Student: The target is a DUF4258 domain-containing protein from Brevundimonas sp., and its site mixes charged loops, exposed strand backbone and hydrophobic side chains. How can an antibody Fv satisfy all three?

Target: MARGQGPWTPAQATQHINSCAKRDDLQLSWTHHATERMRERGLVMSDLLYLLKTGFVHDEAEASTREGFFKYRVEGTTPNSNRRAVRVVVIPDPKSSGMKLVTIMWRDER

Starting Fv: VH: EVQLVESGGGLVQPGGSLRLSCAASGYTLSESSTHWVRQAPGKGLEWVARVPVDFGTISYNQKFKGRFTLSVDNSKNTAYLQMNSLRAEDTAVYYCARGRLNWWGQGTLVTVSS VL: DIQMTQSPSSLSASVGDRVTITCRSSQSLDEEDSFNTLHWYQQKPGKAPKLLIYTINVLQSGVPSRFSGSGSGTDFTLTISSLQPEDFATYFCSQSNAYTTTFGQGTKVEIK

Folding the sequences together gives this model.
Amino acid sequence: MARGQGPWTPAQATQHINSCAKRDDLQLSWTHHATERMRERGLVMSDLLYLLKTGFVHDEAEASTREGFFKYRVEGTTPNSNRRAVRVVVIPDPKSSGMKLVTIMWRDER
Amino acid sequence: EVQLVESGGGLVQPGGSLRLSCAASGYTLSESSTHWVRQAPGKGLEWVARVPVDFGTISYNQKFKGRFTLSVDNSKNTAYLQMNSLRAEDTAVYYCARGRLNWWGQGTLVTVSS
Amino acid sequence: DIQMTQSPSSLSASVGDRVTITCRSSQSLDEEDSFNTLHWYQQKPGKAPKLLIYTINVLQSGVPSRFSGSGSGTDFTLTISSLQPEDFATYFCSQSNAYTTTFGQGTKVEIK
């Protein structure tokens, strides 16, 4: 995929996020908000990493506060989710292996 | 099985040039990022440069003001650090490293001295 | 430019002690528009550094569980829950994004 191209389709986003999460040059960062939401749900970092490696984007991209960057909702179950689907909102950097975790929630919370 | 081996260090006069090599084995360089990091004797670690996965845009520590250039020869699975206009303060062990700096070579010593 | 300041510069401790090393960044790493994160490394004399913990609190494969990381914002901590003789080393934090990396100055841990 050409860098700088965005927003990605759900399939393109899934492929990019899954492949980046499997590499040892992944630069994952998060907000304090995301950390608190993980703790509240009994989810640990290994759940997040598992979801990024194996999860799917189903929805269209949303704009982020930073021009040229987009939010994607990655969904799936994780080792500590007790078969409950988890959703993370991430902002990938299209020019690198960087990803920002914005928030995490149960998929069915809405 | 992943190995990074640095070479090309040695004694050089101020103002001189030197090219360091980082030969990778057990993986293909394009599969991950490659970094150069240096450590002056008795001092801490200082990041120098990085080439990202798939040989994208190289980034540099601006402290070196373009004196150092990272390049890659994919056919030899080797990264290089070209160092020009060397100064005494560039004396250090130079390491190459992979990914989030999770794999490191053993380093090569560069001594810049009259 | 994000500077990293470690504390203390050195410490001495006995086997079995709980050891805490802190790292402070000049800017918060929590912001939504920041791709920066924090890693911890161990370096023994004459050796290259070894990654201990990445992304604040994820233990690198093969690293003993007595090592842990925590923190947010500007303040981060490496903890060794029960110091072992092989933990004599210098410890570095780093902040990085996908483009640049900055190290702290290091903390030397000496075993009594």
């Amino acid at each position: 995929m050409a860098r700088g191209q965005g927003p990605w389709t759900p399939a393109q986003a899934t492929q990019h996020i899954n492949s980046c999460a499997k590499r040892d040059d992944l630069q994952l960062s998060w907000t304090h908000h995301a950390t608190e939401r993980m703790r509240e749900r009994g989810l640990v970092m290994s759940d997040l990493l598992y979801l990024l490696k194996t999860g799917f984007v189903h929805d269209e991209a949303e704009a982020s506060t930073r021009e040229g960057f987009f939010k994607y909702r990655v969904e799936g179950t994780t080792p500590n989710s007790n078969r409950r689907a988890v959703r993370v909102v991430v902002i990938p950097d299209p020019k690198s292996s960087g990803m920002k975790l914005v928030t995490i929630m149960w998929r069915d919370e809405r | 099985e992943v190995q990074l081996v640095e070479s090309g260090g040695g004694l050089v006069q101020p103002g001189g040039s030197l090219r360091l090599s980082c030969a990778a084995s057990g993986y293909t360089l394009s599969e991950s990022s490659t970094h150069w990091v240096r450590q002056a004797p008795g001092k801490g670690l200082e990041w120098v440069a990085r080439v990202p996965v798939d040989f994208g845009t190289i980034s540099y520590n601006q402290k070196f003001k373009g004196r150092f250039t990272l390049s890659v020869d994919n056919s030899k699975n080797t990264a290089y650090l070209q160092m020009n206009s060397l100064r005494a303060e560039d004396t250090a062990v130079y390491y190459c490293a992979r990914g989030r700096l999770n794999w490191w070579g053993q380093g090569t010593l560069v001594t810049v001295s009259s | 430019d994000i500077q990293m300041t470690q504390s203390p510069s050195s410490l001495s401790a006995s086997v079995g002690d709980r050891v805490t090393i802190t790292c402070r960044s000049s800017q918060s790493l929590d912001e939504e528009d920041s791709f920066n994160t924090l890693h911890w490394y161990q370096q023994k004399p004459g050796k290259a550094p070894k990654l201990l913990i990445y992304t604040i609190n994820v233990l690198q494969s093969g690293v003993p569980s007595r090592f842990s990381g925590s923190g947010s914002g500007t303040d981060f901590t490496l903890t060794i829950s029960s110091l072992q003789p092989e933990d004599f080393a210098t410890y570095f934090c780093s902040q990085s994004n996908a483009y640049t990396t900055t190290f702290g100055q290091g903390t030397k841990v000496e075993i009594k």

Tutor: At the start, the heavy chain meets the loop carrying target R23 and D24, while light-chain CDR-L1 lies against the strands. Numbering is sequential along each chain. Structures and outcomes here are all computed, with nothing measured in a lab. Each variant is compared with the template, the best design so far.

Student: Is light-chain E31->D/L38->V tolerated without loss of affinity?

Tutor: Yes, predicted affinity is about unchanged, and the template stays. In CDR-L1, position 31 hydrogen-bonds to target K100 through its backbone, which a shorter acid can still do. Position 38 has no steady contact either way.

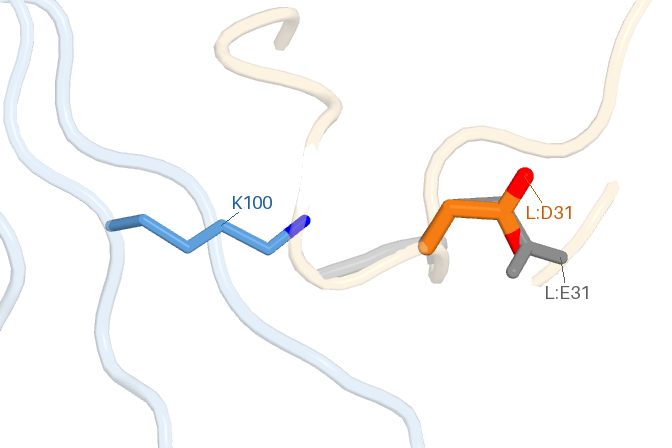
Light-chain E31->D beside target K100, with the old side chain gray, the new orange and the target blue. The close-ups each come from a single predicted structure, whose polar contacts are dashed; the description keeps to bonds found in a majority of the models.

Student: Does heavy-chain R100->Y/N102->G make the binder stick better?

Tutor: No, predicted binding worsens. In CDR-H3, tyrosine reaches target D25 and L26 but gives up arginine's hydrogen bonds to R23 and D24, while glycine loses asparagine's bond to D24. This acidic loop may prefer the original donors.

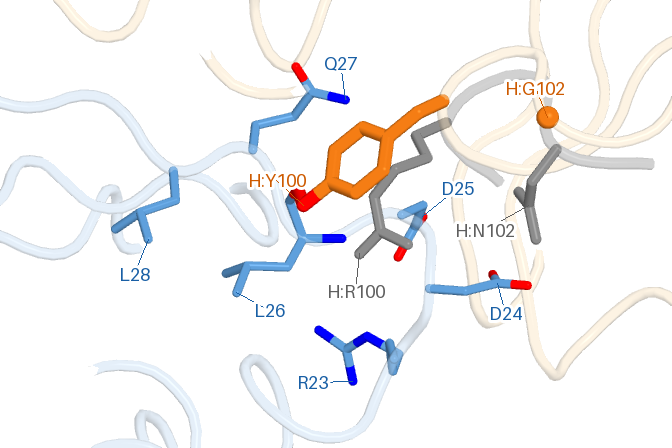
Heavy-chain R100->Y/N102->G beside target R23 through L28.

Student: What happens to binding in the light-chain F35->G variant?

Tutor: It likely falls sharply. This CDR-L1 ring nestles among target F69, I91, P92, D93, G98, M99 and K100, whereas glycine only grazes S29. Neighbouring hydrogen bonds disappear too, suggesting that the ring anchors the loop.

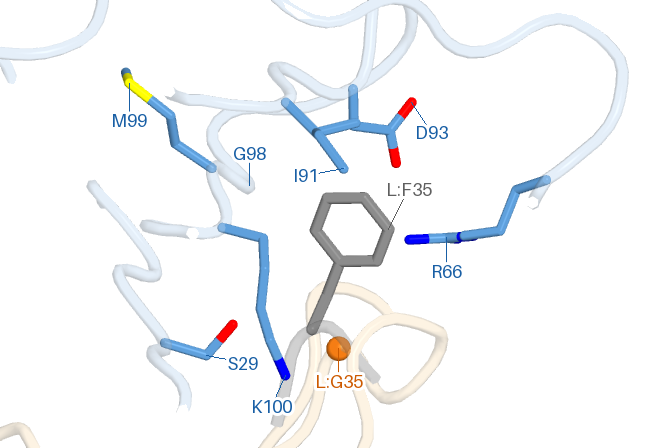
Light-chain F35->G near target S29, I91, M99 and K100.

Student: What's light-chain T55->I/V58->L likely to do?

Tutor: Likely diminish binding. These CDR-L2 residues keep their partners, target L28 and W30 for position 55, and M45 and L49 for 58. The contacts don't explain the drop.

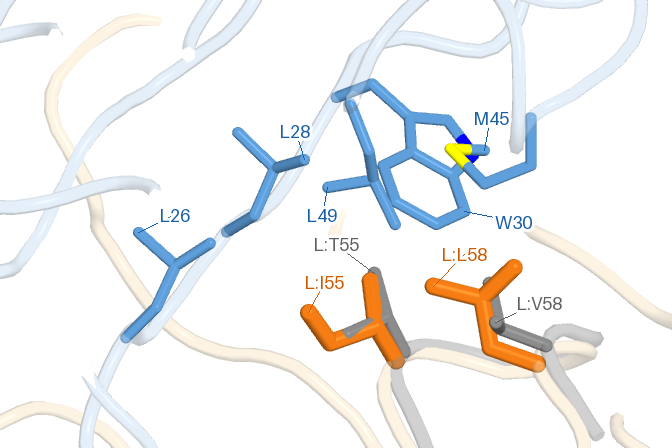
Light-chain T55->I/V58->L near target L28, W30, M45 and L49.

Student: Could heavy-chain N102->Y/light-chain D30->F boost affinity?

Tutor: No, it likely reduces it. In CDR-L1, phenylalanine adds target W30 to its contacts with T31 and H32, but tyrosine loses the hydrogen bond to target D24. That loss could be responsible, though the mutations aren't separated.

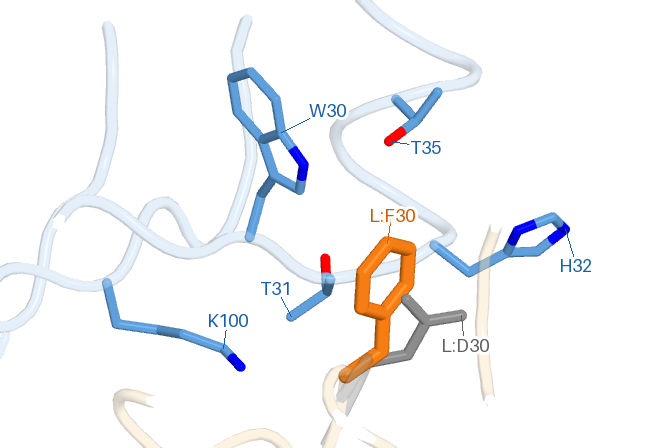
Light-chain D30->F beside target W30, T31 and H32.

Student: Is it true that light-chain N97->D leaves binding unaffected?

Tutor: Yes, essentially, in the prediction. Either side chain at this CDR-L3 position only brushes target Q27, so the charge probably matters little. The template is still the starting design.

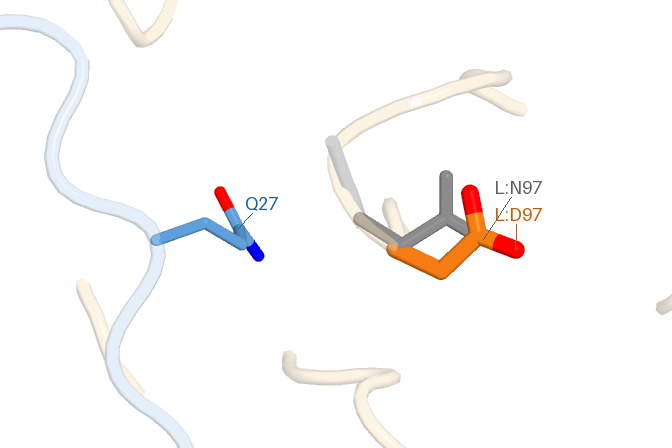
Light-chain N97->D near target Q27.

Student: Is heavy-chain N102->Q/light-chain A98->S tolerated?

Tutor: Yes, and predicted affinity even improves, making this the new template. The longer glutamine now bonds to the backbone of target D24. In CDR-L3, alanine was barely in contact, while serine hydrogen-bonds to target S96 and the G98 backbone. Either mutation could supply the gain.

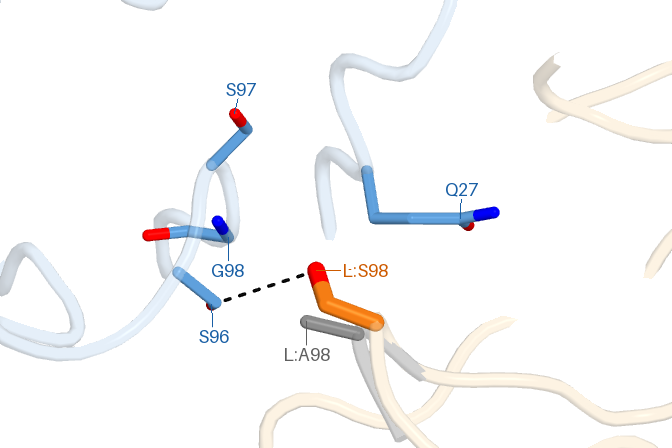
Light-chain A98->S near target S96, S97 and G98.

Student: Does light-chain S98->Y/Y99->N tighten binding?

Tutor: No, it is predicted to weaken it. Tyrosine at 98 loses both of serine's hydrogen bonds. Asparagine at 99 loses the old ring's bond to target D93 and its packing against D93 and S96, so CDR-L3 largely lets go of this loop.

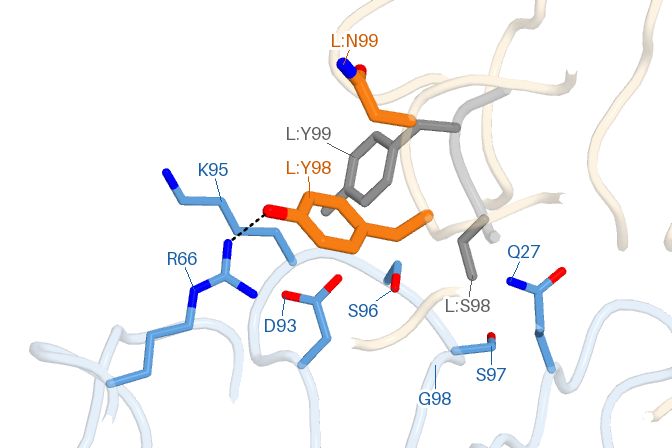
Light-chain S98->Y/Y99->N near target D93, S96 and G98.

Student: What happens with light-chain E32->G/D33->S?

Tutor: Binding likely goes down. In CDR-L1, serine keeps aspartate's contacts with target R66. Glycine gains a backbone bond to target K100 but loses the K71 salt bridge, the T65 hydrogen bond and packing against I91 and V102, making it the likelier cause.

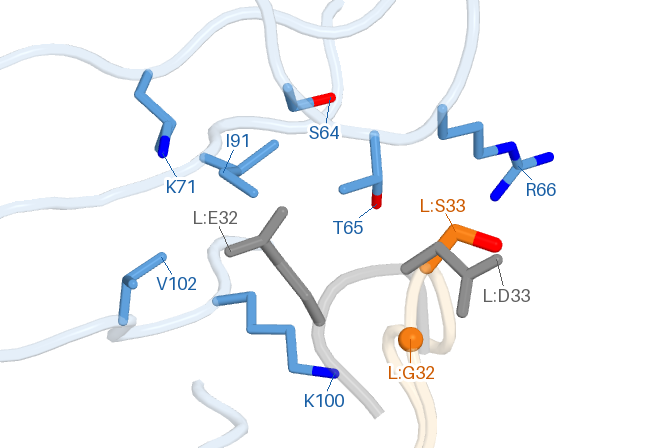
Light-chain E32->G/D33->S near target T65, R66, K71 and K100.

Student: What's light-chain T55->S likely to do?

Tutor: Likely nothing, so the template stays. Serine still touches target W30 and trades packing on L28 for a hydrogen bond to its backbone. Threonine's methyl seems dispensable.

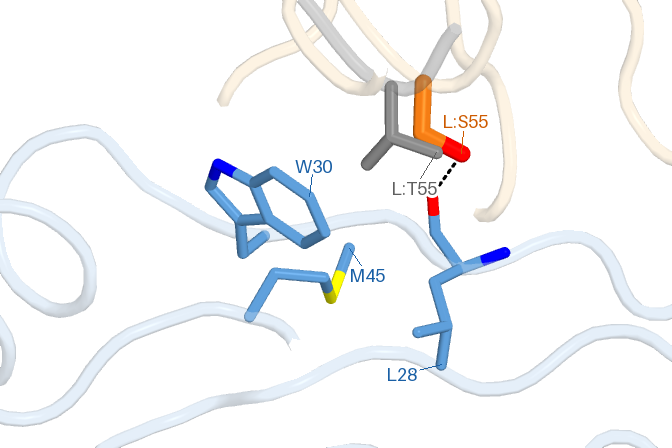
Light-chain T55->S beside target L28 and W30.

Student: Could light-chain E32->Y boost affinity?

Tutor: No, it likely reduces it. Tyrosine still lies against target I91 and V102, but loses the T65 bond and offers K71 only a neutral hydrogen bond. As a lone mutation, it suggests that glutamate's charge matters.

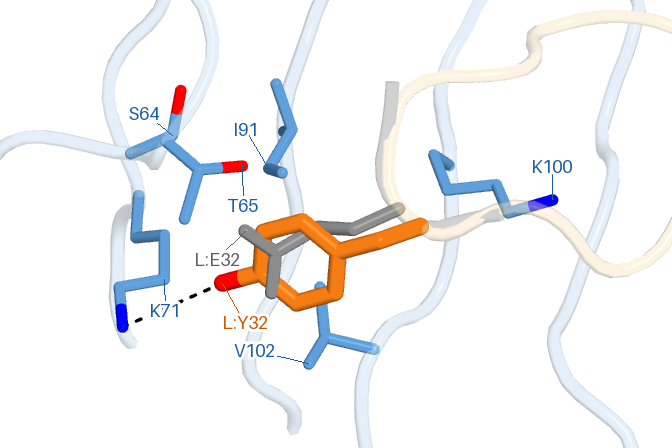
Light-chain E32->Y near target K71, I91 and V102.

Student: Would heavy-chain Q102->N/light-chain V58->I leave binding unaffected?

Tutor: No, predicted binding drops. Asparagine restores its original contacts with target D24, while heavy-chain R100 loses its bond to that residue's backbone. Isoleucine touches target L49 as well as M45. Both variants enlarging position 58 fare worse, but each carries another mutation.

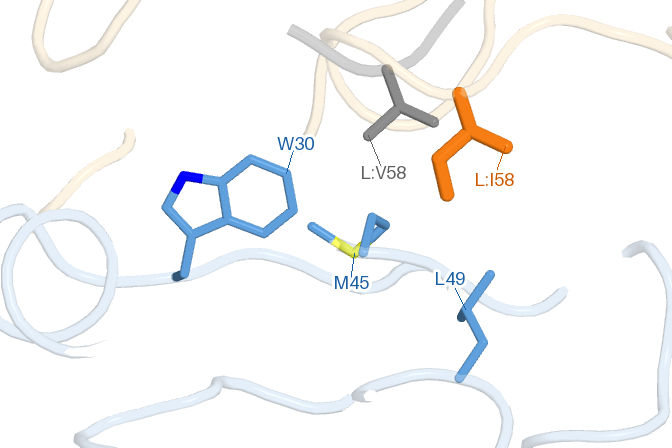
Light-chain V58->I near target M45 and L49.

Student: Is heavy-chain S33->H/light-chain L29->E tolerated?

Tutor: Yes, with predicted affinity about level and the template retained. In CDR-H1, histidine hydrogen-bonds to target D25, which serine hardly reached. CDR-L1 position 29 keeps its backbone bond to target K100. Light-chain S96 loses its bond to target Q27, perhaps offsetting the new contact.

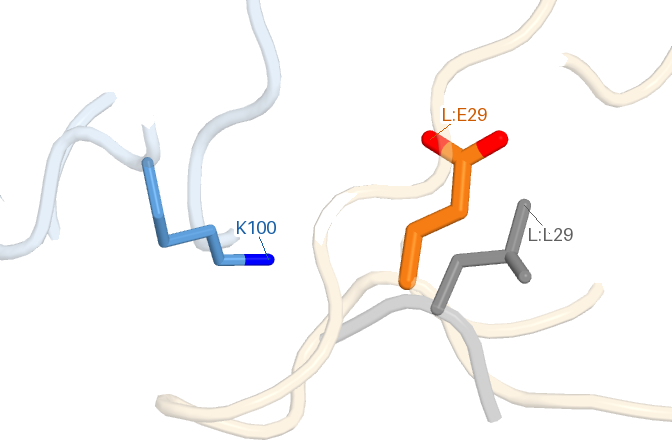
Light-chain L29->E beside target K100.

Student: Does light-chain F35->Y/T37->Q make it stick better?

Tutor: No, predicted binding is far worse, and the model cannot place the Fv reliably, so the new contacts are unknown. A hydroxyl may not suit phenylalanine's largely hydrophobic pocket, or glutamine may disrupt threonine's bond to the target L28 backbone, also made from CDR-L1.

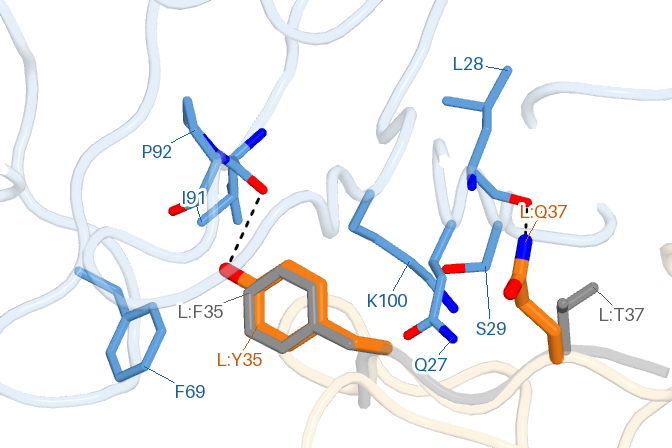
Light-chain F35->Y/T37->Q with target L28, S29, F69 and I91.

Student: What happens in the heavy-chain P52->N variant?

Tutor: Binding likely goes up, and this becomes the template. In CDR-H2, proline had no steady contact, whereas asparagine hydrogen-bonds to target D25. Heavy-chain S33 also bonds to D25, and heavy-chain D54 forms a salt bridge with target R23. Replacing proline supplies a donor and may let the neighbours settle closer.

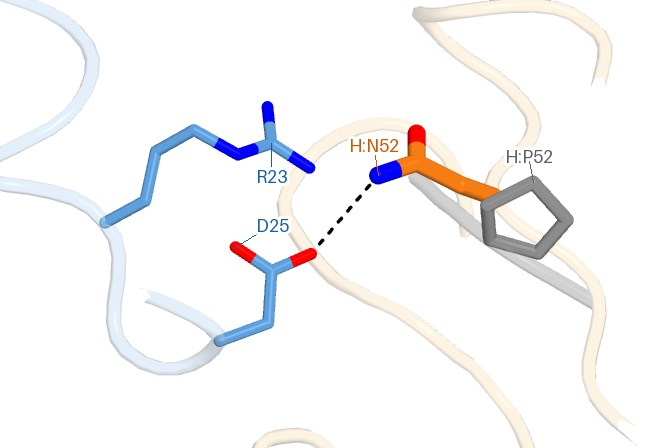
Heavy-chain P52->N near target R23 and D25.

Student: What's light-chain D30->W/N57->F likely to do?

Tutor: Likely enhance binding, and both join the template. Tryptophan covers target W30, T31 and H32, and hydrogen-bonds to H32. In CDR-L2, phenylalanine keeps asparagine's contact with target W30 and adds T35. Burying that exposed ring may help, though neither mutation is tested alone.

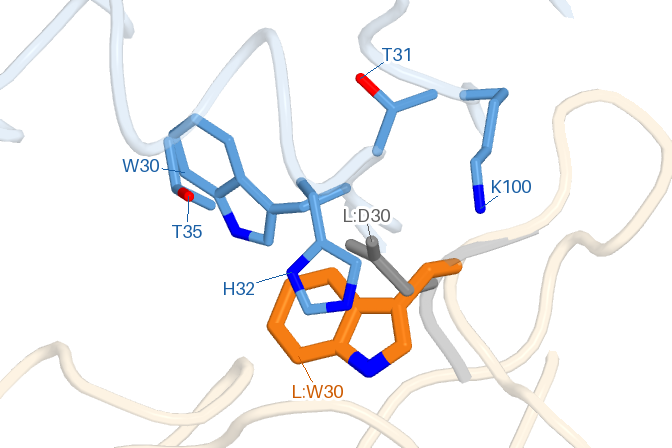
Light-chain D30->W beside target W30, T31 and H32.

Student: Could heavy-chain S32->Q/light-chain E32->S boost affinity?

Tutor: No, it likely reduces it. In CDR-H1, glutamine shifts the hydrogen bond with target D24 to that residue's backbone. The light-chain serine gains a backbone bond to target K100 but loses the K71 salt bridge and packing against I91 and V102, echoing the glycine variant.

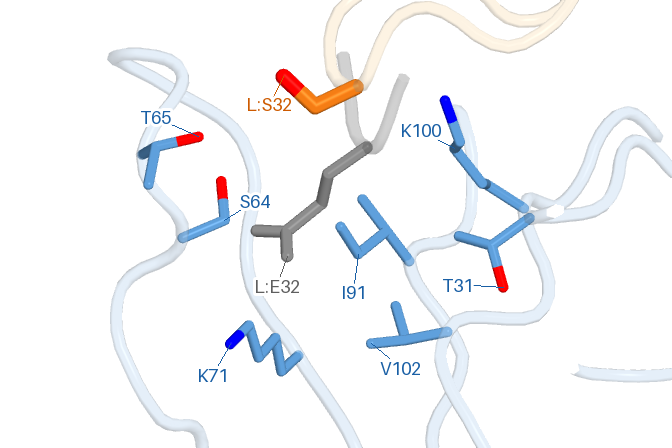
Light-chain E32->S near target K71, I91, K100 and V102.

Student: Which design comes out best?

Tutor: The one carrying heavy-chain P52->N/N102->Q and light-chain D30->W/N57->F/A98->S. It is predicted to bind far better than the start, with a confidently modelled interface.

Final Fv: VH: EVQLVESGGGLVQPGGSLRLSCAASGYTLSESSTHWVRQAPGKGLEWVARVNVDFGTISYNQKFKGRFTLSVDNSKNTAYLQMNSLRAEDTAVYYCARGRLQWWGQGTLVTVSS VL: DIQMTQSPSSLSASVGDRVTITCRSSQSLWEEDSFNTLHWYQQKPGKAPKLLIYTIFVLQSGVPSRFSGSGSGTDFTLTISSLQPEDFATYFCSQSNSYTTTFGQGTKVEIK

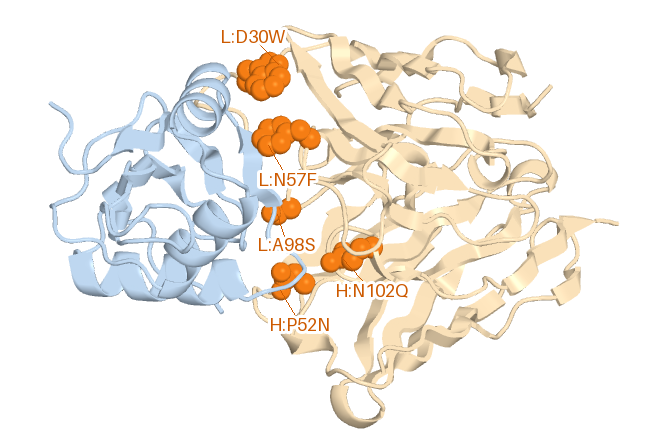
The final complex, with the target pale blue, the binder pale orange and side chains differing from the start as orange spheres.

Student: So what does this target want from a binder?

Tutor: On the light chain, the predictions favor F35 in the pocket around target F69, I91 and M99, and E32 paired with target K71, while CDR-L1 backbone bonds hold target S29 and K100. They favor aromatics at light-chain 30 and 57 around target W30, and light-chain S98 and Y99 against the target loop from D93 to G98, though that evidence comes from paired mutations.

On the heavy chain, they favor hydrogen-bond donors facing target D24 and D25. N52 has the clearest support, alongside R100, Q102 and the salt bridge from R98.

They disfavor emptying the light-chain F35 pocket, neutralizing light-chain E32 and, less certainly, enlarging light-chain V58 or replacing the CDR-H3 donors with tyrosine or glycine. Positions that bond through their backbone or hardly reach the target, such as light-chain 29, 31 and 97, appear tolerant of the substitutions tried.